Biochemist: This site on a GNAT family acetyltransferase from Actinomycetes mixes greasy leucines and tryptophans with charged side chains. How does a nanobody cover the first kind while satisfying the second?

The target sequence: MPSARAVLQRYADMRAADTGSLHGIWLDGKLVGGVLFLNFDAENANCEVGCWLEPAGTGRGLVTRAMRILIDWAVDVRGIHRVEWIAASGNRPSLNVARRLGMSRDGVQRERYPHRGVRHDLEIWSVLAPEWRAARARSARDDH

The starting nanobody, numbered sequentially: EVQLVESGGGLVQAGGSLRLSCVASGISLKFHVLAWYRQPPGNERDWVATIVRRNTLYADSVKGRFTVSRDNAKNTLYLQMNSLEPEDTATYYCWDHNDKIWGQGTLVTVSS

Predicted structure:
Amino acid sequence: MPSARAVLQRYADMRAADTGSLHGIWLDGKLVGGVLFLNFDAENANCEVGCWLEPAGTGRGLVTRAMRILIDWAVDVRGIHRVEWIAASGNRPSLNVARRLGMSRDGVQRERYPHRGVRHDLEIWSVLAPEWRAARARSARDDH
Amino acid sequence: EVQLVESGGGLVQAGGSLRLSCVASGISLKFHVLAWYRQPPGNERDWVATIVRRNTLYADSVKGRFTVSRDNAKNTLYLQMNSLEPEDTATYYCWDHNDKIWGQGTLVTVSS
Repeated sequence: MPSARAVLQRYADMRAADTGSLHGIWLDGKLVGGVLFLNFDAENANCEVGCWLEPAGTGRGLVTRAMRILIDWAVDVRGIHRVEWIAASGNRPSLNVARRLGMSRDGVQRERYPHRGVRHDLEIWSVLAPEWRAARARSARDDH
Repeated sequence: EVQLVESGGGLVQAGGSLRLSCVASGISLKFHVLAWYRQPPGNERDWVATIVRRNTLYADSVKGRFTVSRDNAKNTLYLQMNSLEPEDTATYYCWDHNDKIWGQGTLVTVSS
């Protein structure tokens, strides 16, 4: 039977934004975060994705679930080949999402982002469409 | 040292308009996830609108009436509120997700 976590996940939804590129993540009727395309280069079939999550939405896999929907659409409908994820090296929750999405780290932009007197490294992560499709196929075989 | 200061609230008759401002000091808002929330009297703080770069998202209750925008040169977040209704009466707060800070709030009262 479904756990309390499974019931709560049923209320967490991704909703289309007014702009068409920002999708809200809803928990119990409250907005707790979002996923979006930060850059979308249809000509070269590249995009960059991003997200945010308020403390009330953390610990539930909501960003990962919402981001899978967004990337599925980019790959399957829009023919995107390369999906990028860029986050500061110190942003462990964001980097953990990239890892759970099956992304690989392409590199580090040293001291790229100044914030509150500190210059942060930005890590560039990516997943390629063939890798994405293969990972989905493995997950579909393992689901029962 | 990092502060968000709202202004522009006040008393307005139903059908009227107000423009709220949220000026940041000590940080740049340029790439931040920014939002407006409101707290009606005796109620919880409710989400109103979010802006991330050029993308916006609105609560259903304010779509078509409210517009969130940002002026990076002035480091200011705006909320343009048109066609105001009595149920829009609340204290309005700006929120910077990246730095986890709230403004002090500005009261909007819409009389019928």

Structural biologist: All structures and effects here come from a prediction model, and real binding may differ. Initially, the binder's CDR2 lies against target Leu22, Leu31 and Leu36, while CDR3 meets target Trp52, Glu54, His115 and Arg116.

Biochemist: What does L57A/Y58N do?

Structural biologist: Binder Leu57 rests against target Ala17, Leu22 and Leu31, while Tyr58 grazes target Asp18. Predicted affinity is far lower, and the model cannot place the variant reliably. Alanine may be too short to cover those leucines.

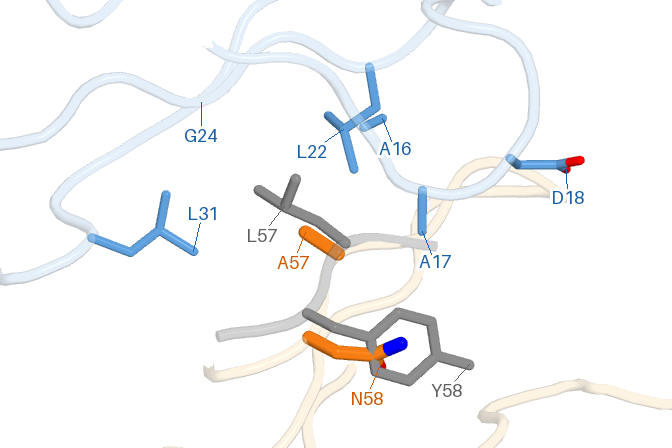
L57A/Y58N near target Ala17, Leu22 and Leu31, with old side chains gray, new ones orange and target residues blue. Here and below, any dashes link polar atoms that lie close in one sampled model; the text counts only contacts that most of the models share.

Biochemist: And T56R/L57R?

Structural biologist: Binder Thr56 brushes target residues 17 to 19 and Leu22, beside Leu57's nonpolar patch. By the model, this variant is far less likely to bind, and its placement is uncertain. Arginine at 57 would plausibly bring charge against hydrocarbon.

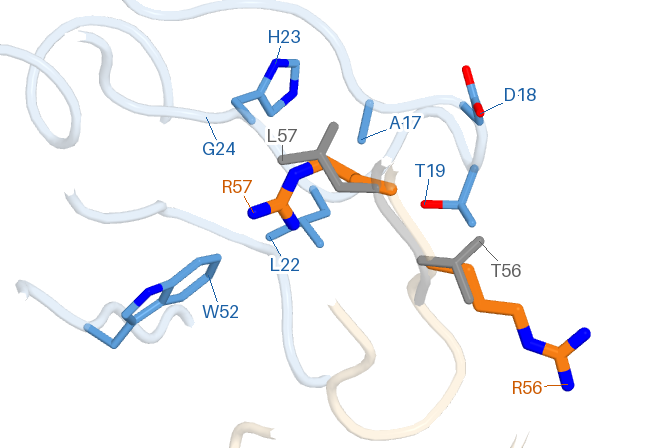
T56R/L57R overlaid on the parent pose, near target Asp18, Thr19 and Leu22.

Biochemist: What about L57Y/Y58M?

Structural biologist: This again replaces binder Leu57, on the target leucines, and its lightly touching neighbor. Predicted affinity is much lower, with no dependable pose. A rigid ring may not fit where leucine does.

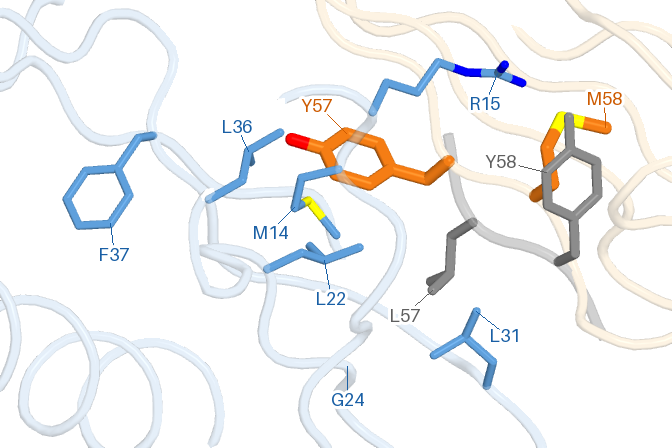
L57Y/Y58M near target Leu22, Leu31 and Leu36.

Biochemist: And V52A/L57S?

Structural biologist: Besides Leu57, this changes binder Val52, which contacts target Leu36 and Trp52. The model finds binding far less likely and settles on no arrangement. Both substitutions remove nonpolar surface. Leu57 looks important, although it never changes alone.

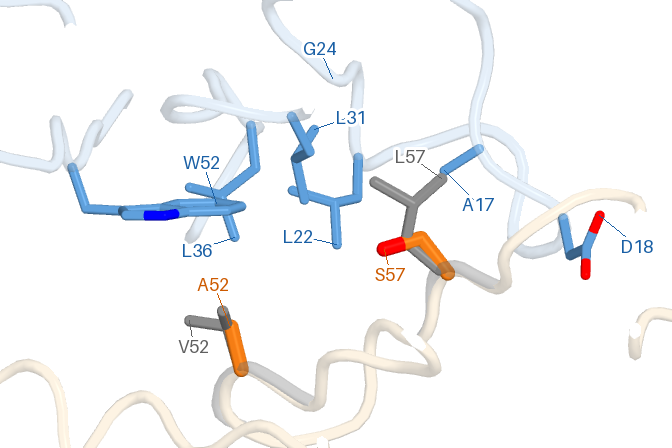
V52A/L57S overlaid on the parent pose, near target Leu22, Leu36 and Trp52.

Biochemist: How does N55V/W95N fare?

Structural biologist: Binder Asn55 hydrogen-bonds to target Thr19 and Ser21 and touches Leu22; binder Trp95 hydrogen-bonds to target Glu54. Predicted affinity is lower. Val55 meets target Leu36, but Asn95 has no lasting partner. The binder shifts, gaining hydrogen bonds to target Tyr113 and Glu54 while losing one to the target's Leu38 backbone and contact with Trp26. The exchange seems unfavorable.

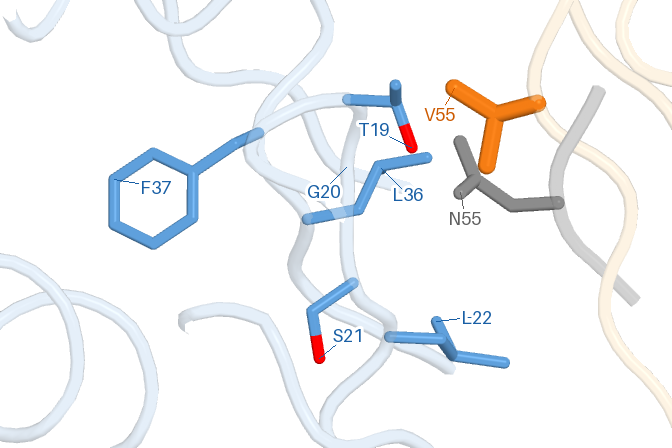
N55V near target Thr19, Ser21 and Leu36.

Biochemist: What happens with N55Y/D99L?

Structural biologist: Asn55 changes alongside binder Asp99, which hydrogen-bonds to target His115 and forms a salt bridge with Arg116. The variant is much less likely to bind, by the model, and has no trustworthy pose. Leucine can make neither of Asp99's bonds, which may explain it.

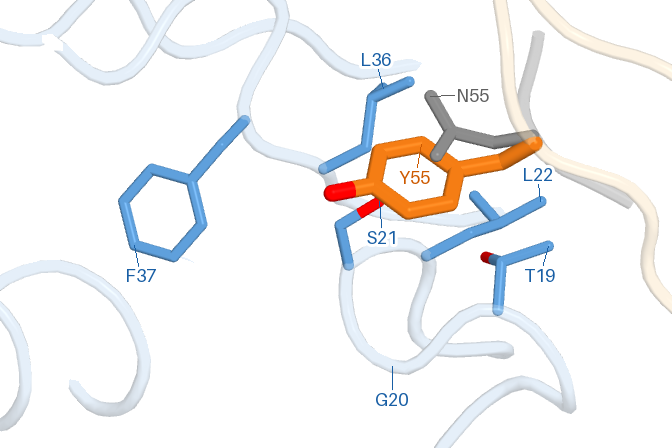
N55Y overlaid on the parent pose, near target Thr19, Ser21 and Leu22.

Biochemist: And R53V/H97V?

Structural biologist: Binder Arg53 lies against target Leu38 and hydrogen-bonds to its backbone. Binder His97 touches target Trp52 and hydrogen-bonds to Glu54. Predicted affinity ends up far lower, with the geometry unresolved. Valine side chains cannot donate hydrogen bonds, so either loss could matter.

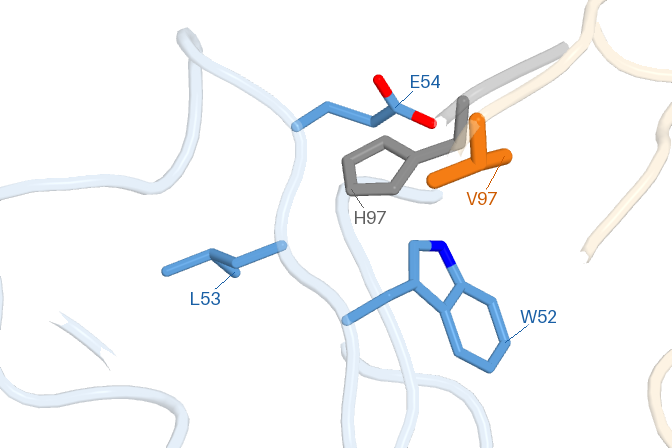
H97V overlaid on the parent pose, near target Trp52 and Glu54.

Biochemist: What of V33W/T56H?

Structural biologist: Binder Val33 sits against target Trp52, while Thr56 only skims the target. Binding is far less likely, by the model, and no convincing complex emerges. A bulky indole may crowd the target's tryptophan.

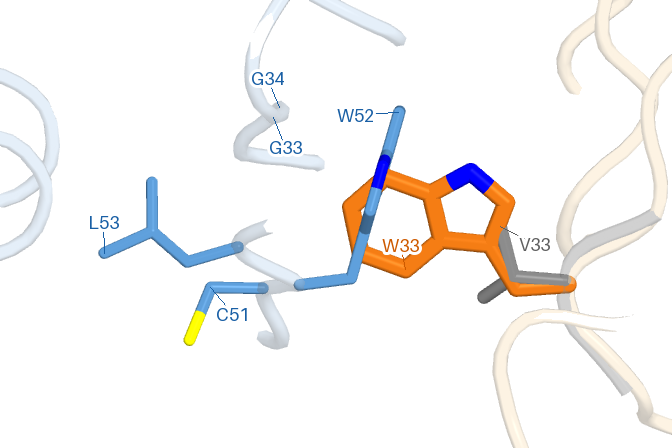
V33W overlaid on the parent pose, near target Gly34 and Trp52.

Biochemist: And N55Q/H97Q?

Structural biologist: These replace the binder's hydrogen-bonding partners for target Thr19, Ser21 and Glu54. Predicted affinity is much lower, again without a reliable pose. Glutamine can still hydrogen-bond, so reach or shape may matter beyond polarity.

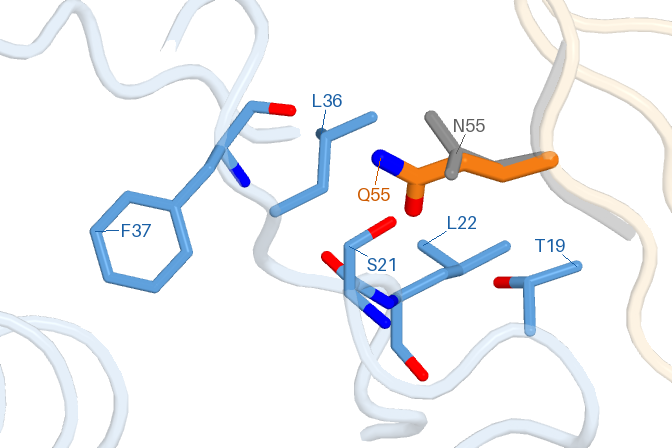
N55Q overlaid on the parent pose, near target Thr19, Ser21 and Leu22.

Biochemist: How about N55Y/Y58Q?

Structural biologist: Binder Asn55 bonds to target Thr19 and Ser21, and Tyr58 grazes target Asp18. Predicted affinity is higher, and this becomes the parent sequence. Tyr55 spreads across target Asp18, Ser21, Leu22 and Leu36, and Gln58 brushes target Trp26, though binder Thr50 leaves target Trp52. Broader packing may outweigh the lost hydrogen bonds. That also casts suspicion on D99L in the earlier Tyr55 variant.

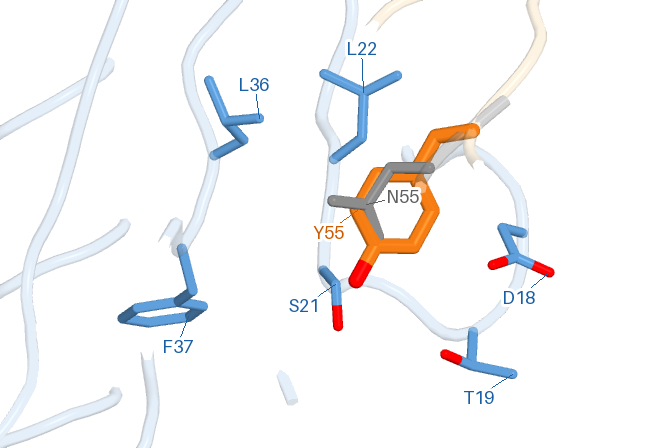
N55Y near target Asp18, Ser21, Leu22 and Leu36.

Biochemist: From that parent sequence, what does T50L/H97K do?

Structural biologist: Binder Thr50 lightly touches target Leu31 and Trp52, while His97 contacts target Trp52 and bonds to Glu54. The model rates binding far less likely. Both new side chains touch target Trp52, but neither Lys97 nor binder Trp95 hydrogen-bonds to target Glu54, and binder Ile27 leaves target Arg116. Positive charge apparently cannot replace a well-placed donor, though Leu50 may share the blame.

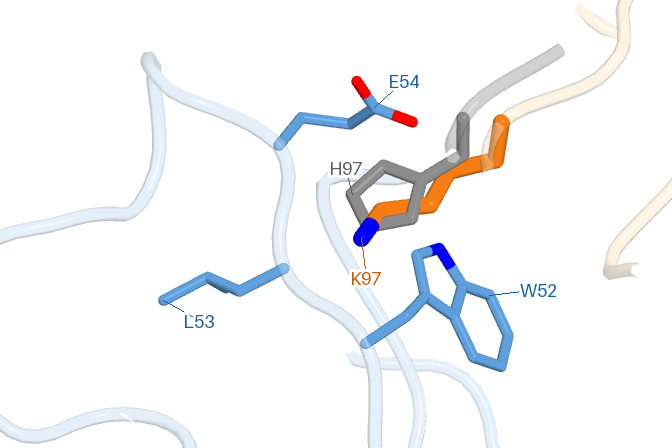
H97K near target Trp52 and Glu54.

Biochemist: And R54G/Y55N?

Structural biologist: Binder Arg54 has no persistent contact, while Tyr55 covers the patch around target Leu22 and Leu36. Predicted affinity is lower. Gly54 finds no partner, and Asn55 hydrogen-bonds to the target's Phe37 backbone. Binder Thr50 regains target Trp52, while Trp95 loses packing against target Glu54. Removing the ring probably costs, and glycine may loosen the loop.

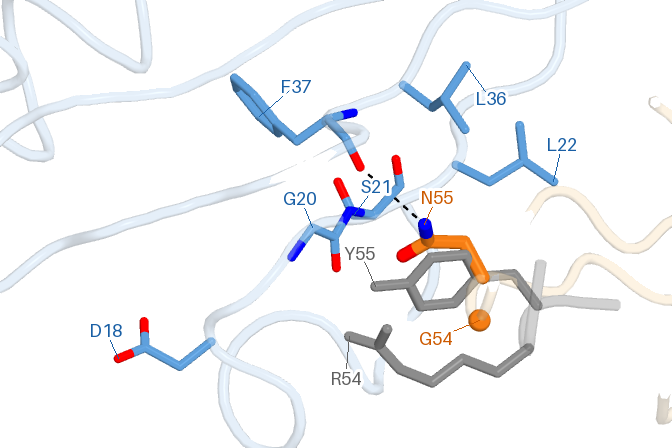
R54G/Y55N near target Leu22, Leu36 and Phe37.

Biochemist: What about I27F/D99E?

Structural biologist: Binder Ile27 touches target Arg116, and Asp99 pairs with target His115 and Arg116. Predicted affinity is essentially unchanged, so the parent sequence stays. Phe27 makes no consistent contact, while Glu99 keeps both polar interactions. The carboxylate seems to matter more than its reach.

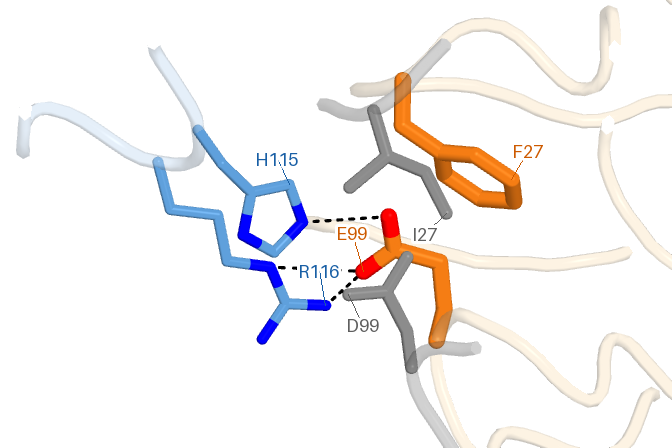
I27F/D99E near target His115 and Arg116.

Biochemist: And R54Q/Y55F?

Structural biologist: Binder Arg54 is unengaged, and Tyr55 lies across target Asp18, Ser21, Leu22 and Leu36. By the model, this variant is more likely to bind, and it becomes the parent sequence. Gln54 stays free, Phe55 keeps those contacts except Asp18, and binder Thr50 packs against target Trp52 again. The hydroxyl appears dispensable on this largely nonpolar patch, although removing Arg54's charge could also contribute.

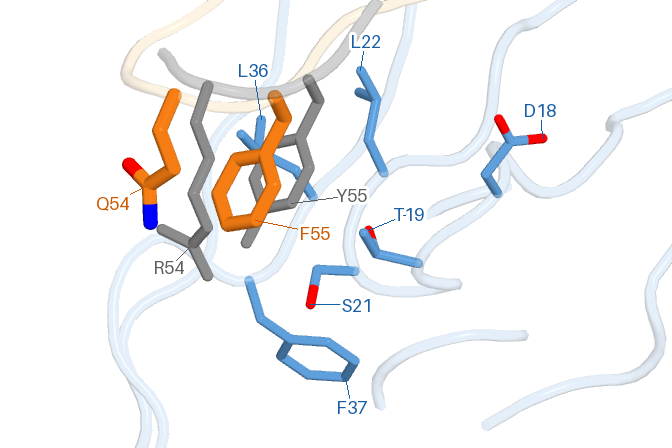
R54Q/Y55F near target Ser21, Leu22 and Leu36.

Biochemist: What does F31N/Q58Y do?

Structural biologist: Binder Phe31 grazes target Tyr113, and Gln58 now has no stable contact. Predicted affinity is higher, and both substitutions are kept. Asn31 has no regular partner, and the restored Tyr58 only brushes target Trp26, so local contacts explain little. The binder shifts: its Asp46 forms a salt bridge with target Lys30, and its Trp47 packs against that lysine. Binder Thr50 trades target Trp52 for Leu31, while contacts with target Leu36 and Ala17 fade. The repositioning may account for the gain.

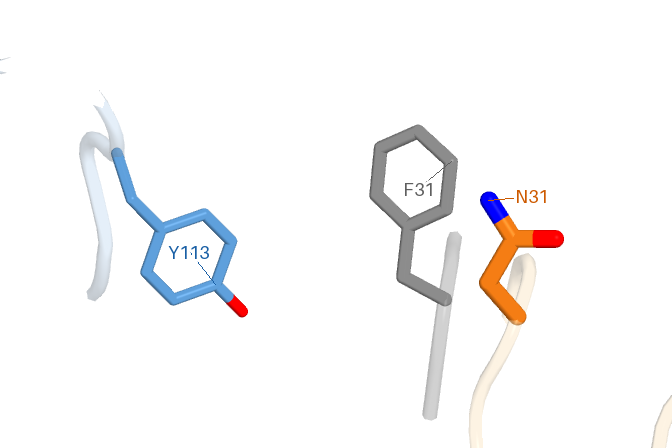
F31N near target Tyr113.

Biochemist: Which design is best overall?

Structural biologist: That one, carrying F31N/R54Q/N55F relative to the start. Its predicted affinity is far higher than the starting design's, and the modelled interface is confident.

Its sequence: EVQLVESGGGLVQAGGSLRLSCVASGISLKNHVLAWYRQPPGNERDWVATIVRQFTLYADSVKGRFTVSRDNAKNTLYLQMNSLEPEDTATYYCWDHNDKIWGQGTLVTVSS

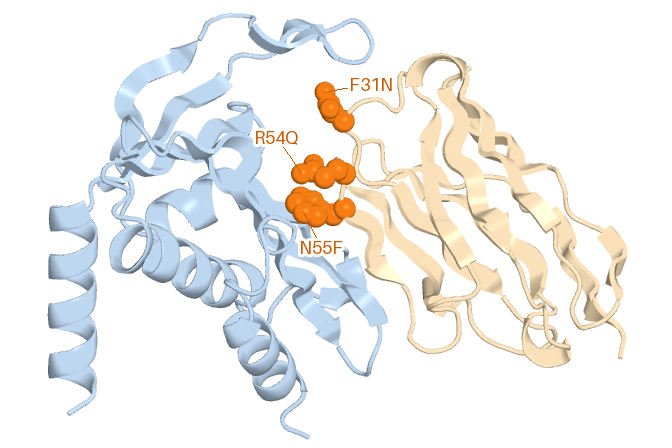
The final complex, with the target pale blue, the binder pale orange and side chains differing from the start as orange spheres.

Biochemist: So what does this target want from a binder?

Structural biologist: The predictions favor nonpolar cover bordered by well-placed polar bonds. That means an aromatic ring at binder position 55 and leucine at 57 over target Leu22, with binder Trp47 against target Trp26 and Leu31, and compact valines at 33 and 52 against target Trp52.

Among polar contacts, they favor binder Trp95 and His97 donating to target Glu54, binder Arg53 at the target's Leu38 backbone, binder Asp46 opposite target Lys30, and either acidic residue at 99 for target His115 and Arg116.

Since substitutions come in pairs, individual assignments remain inferences. Still, the predictions argue against shrinking, enlarging or charging position 57, adding bulk at 33, replacing His97 or removing the carboxylate at 99.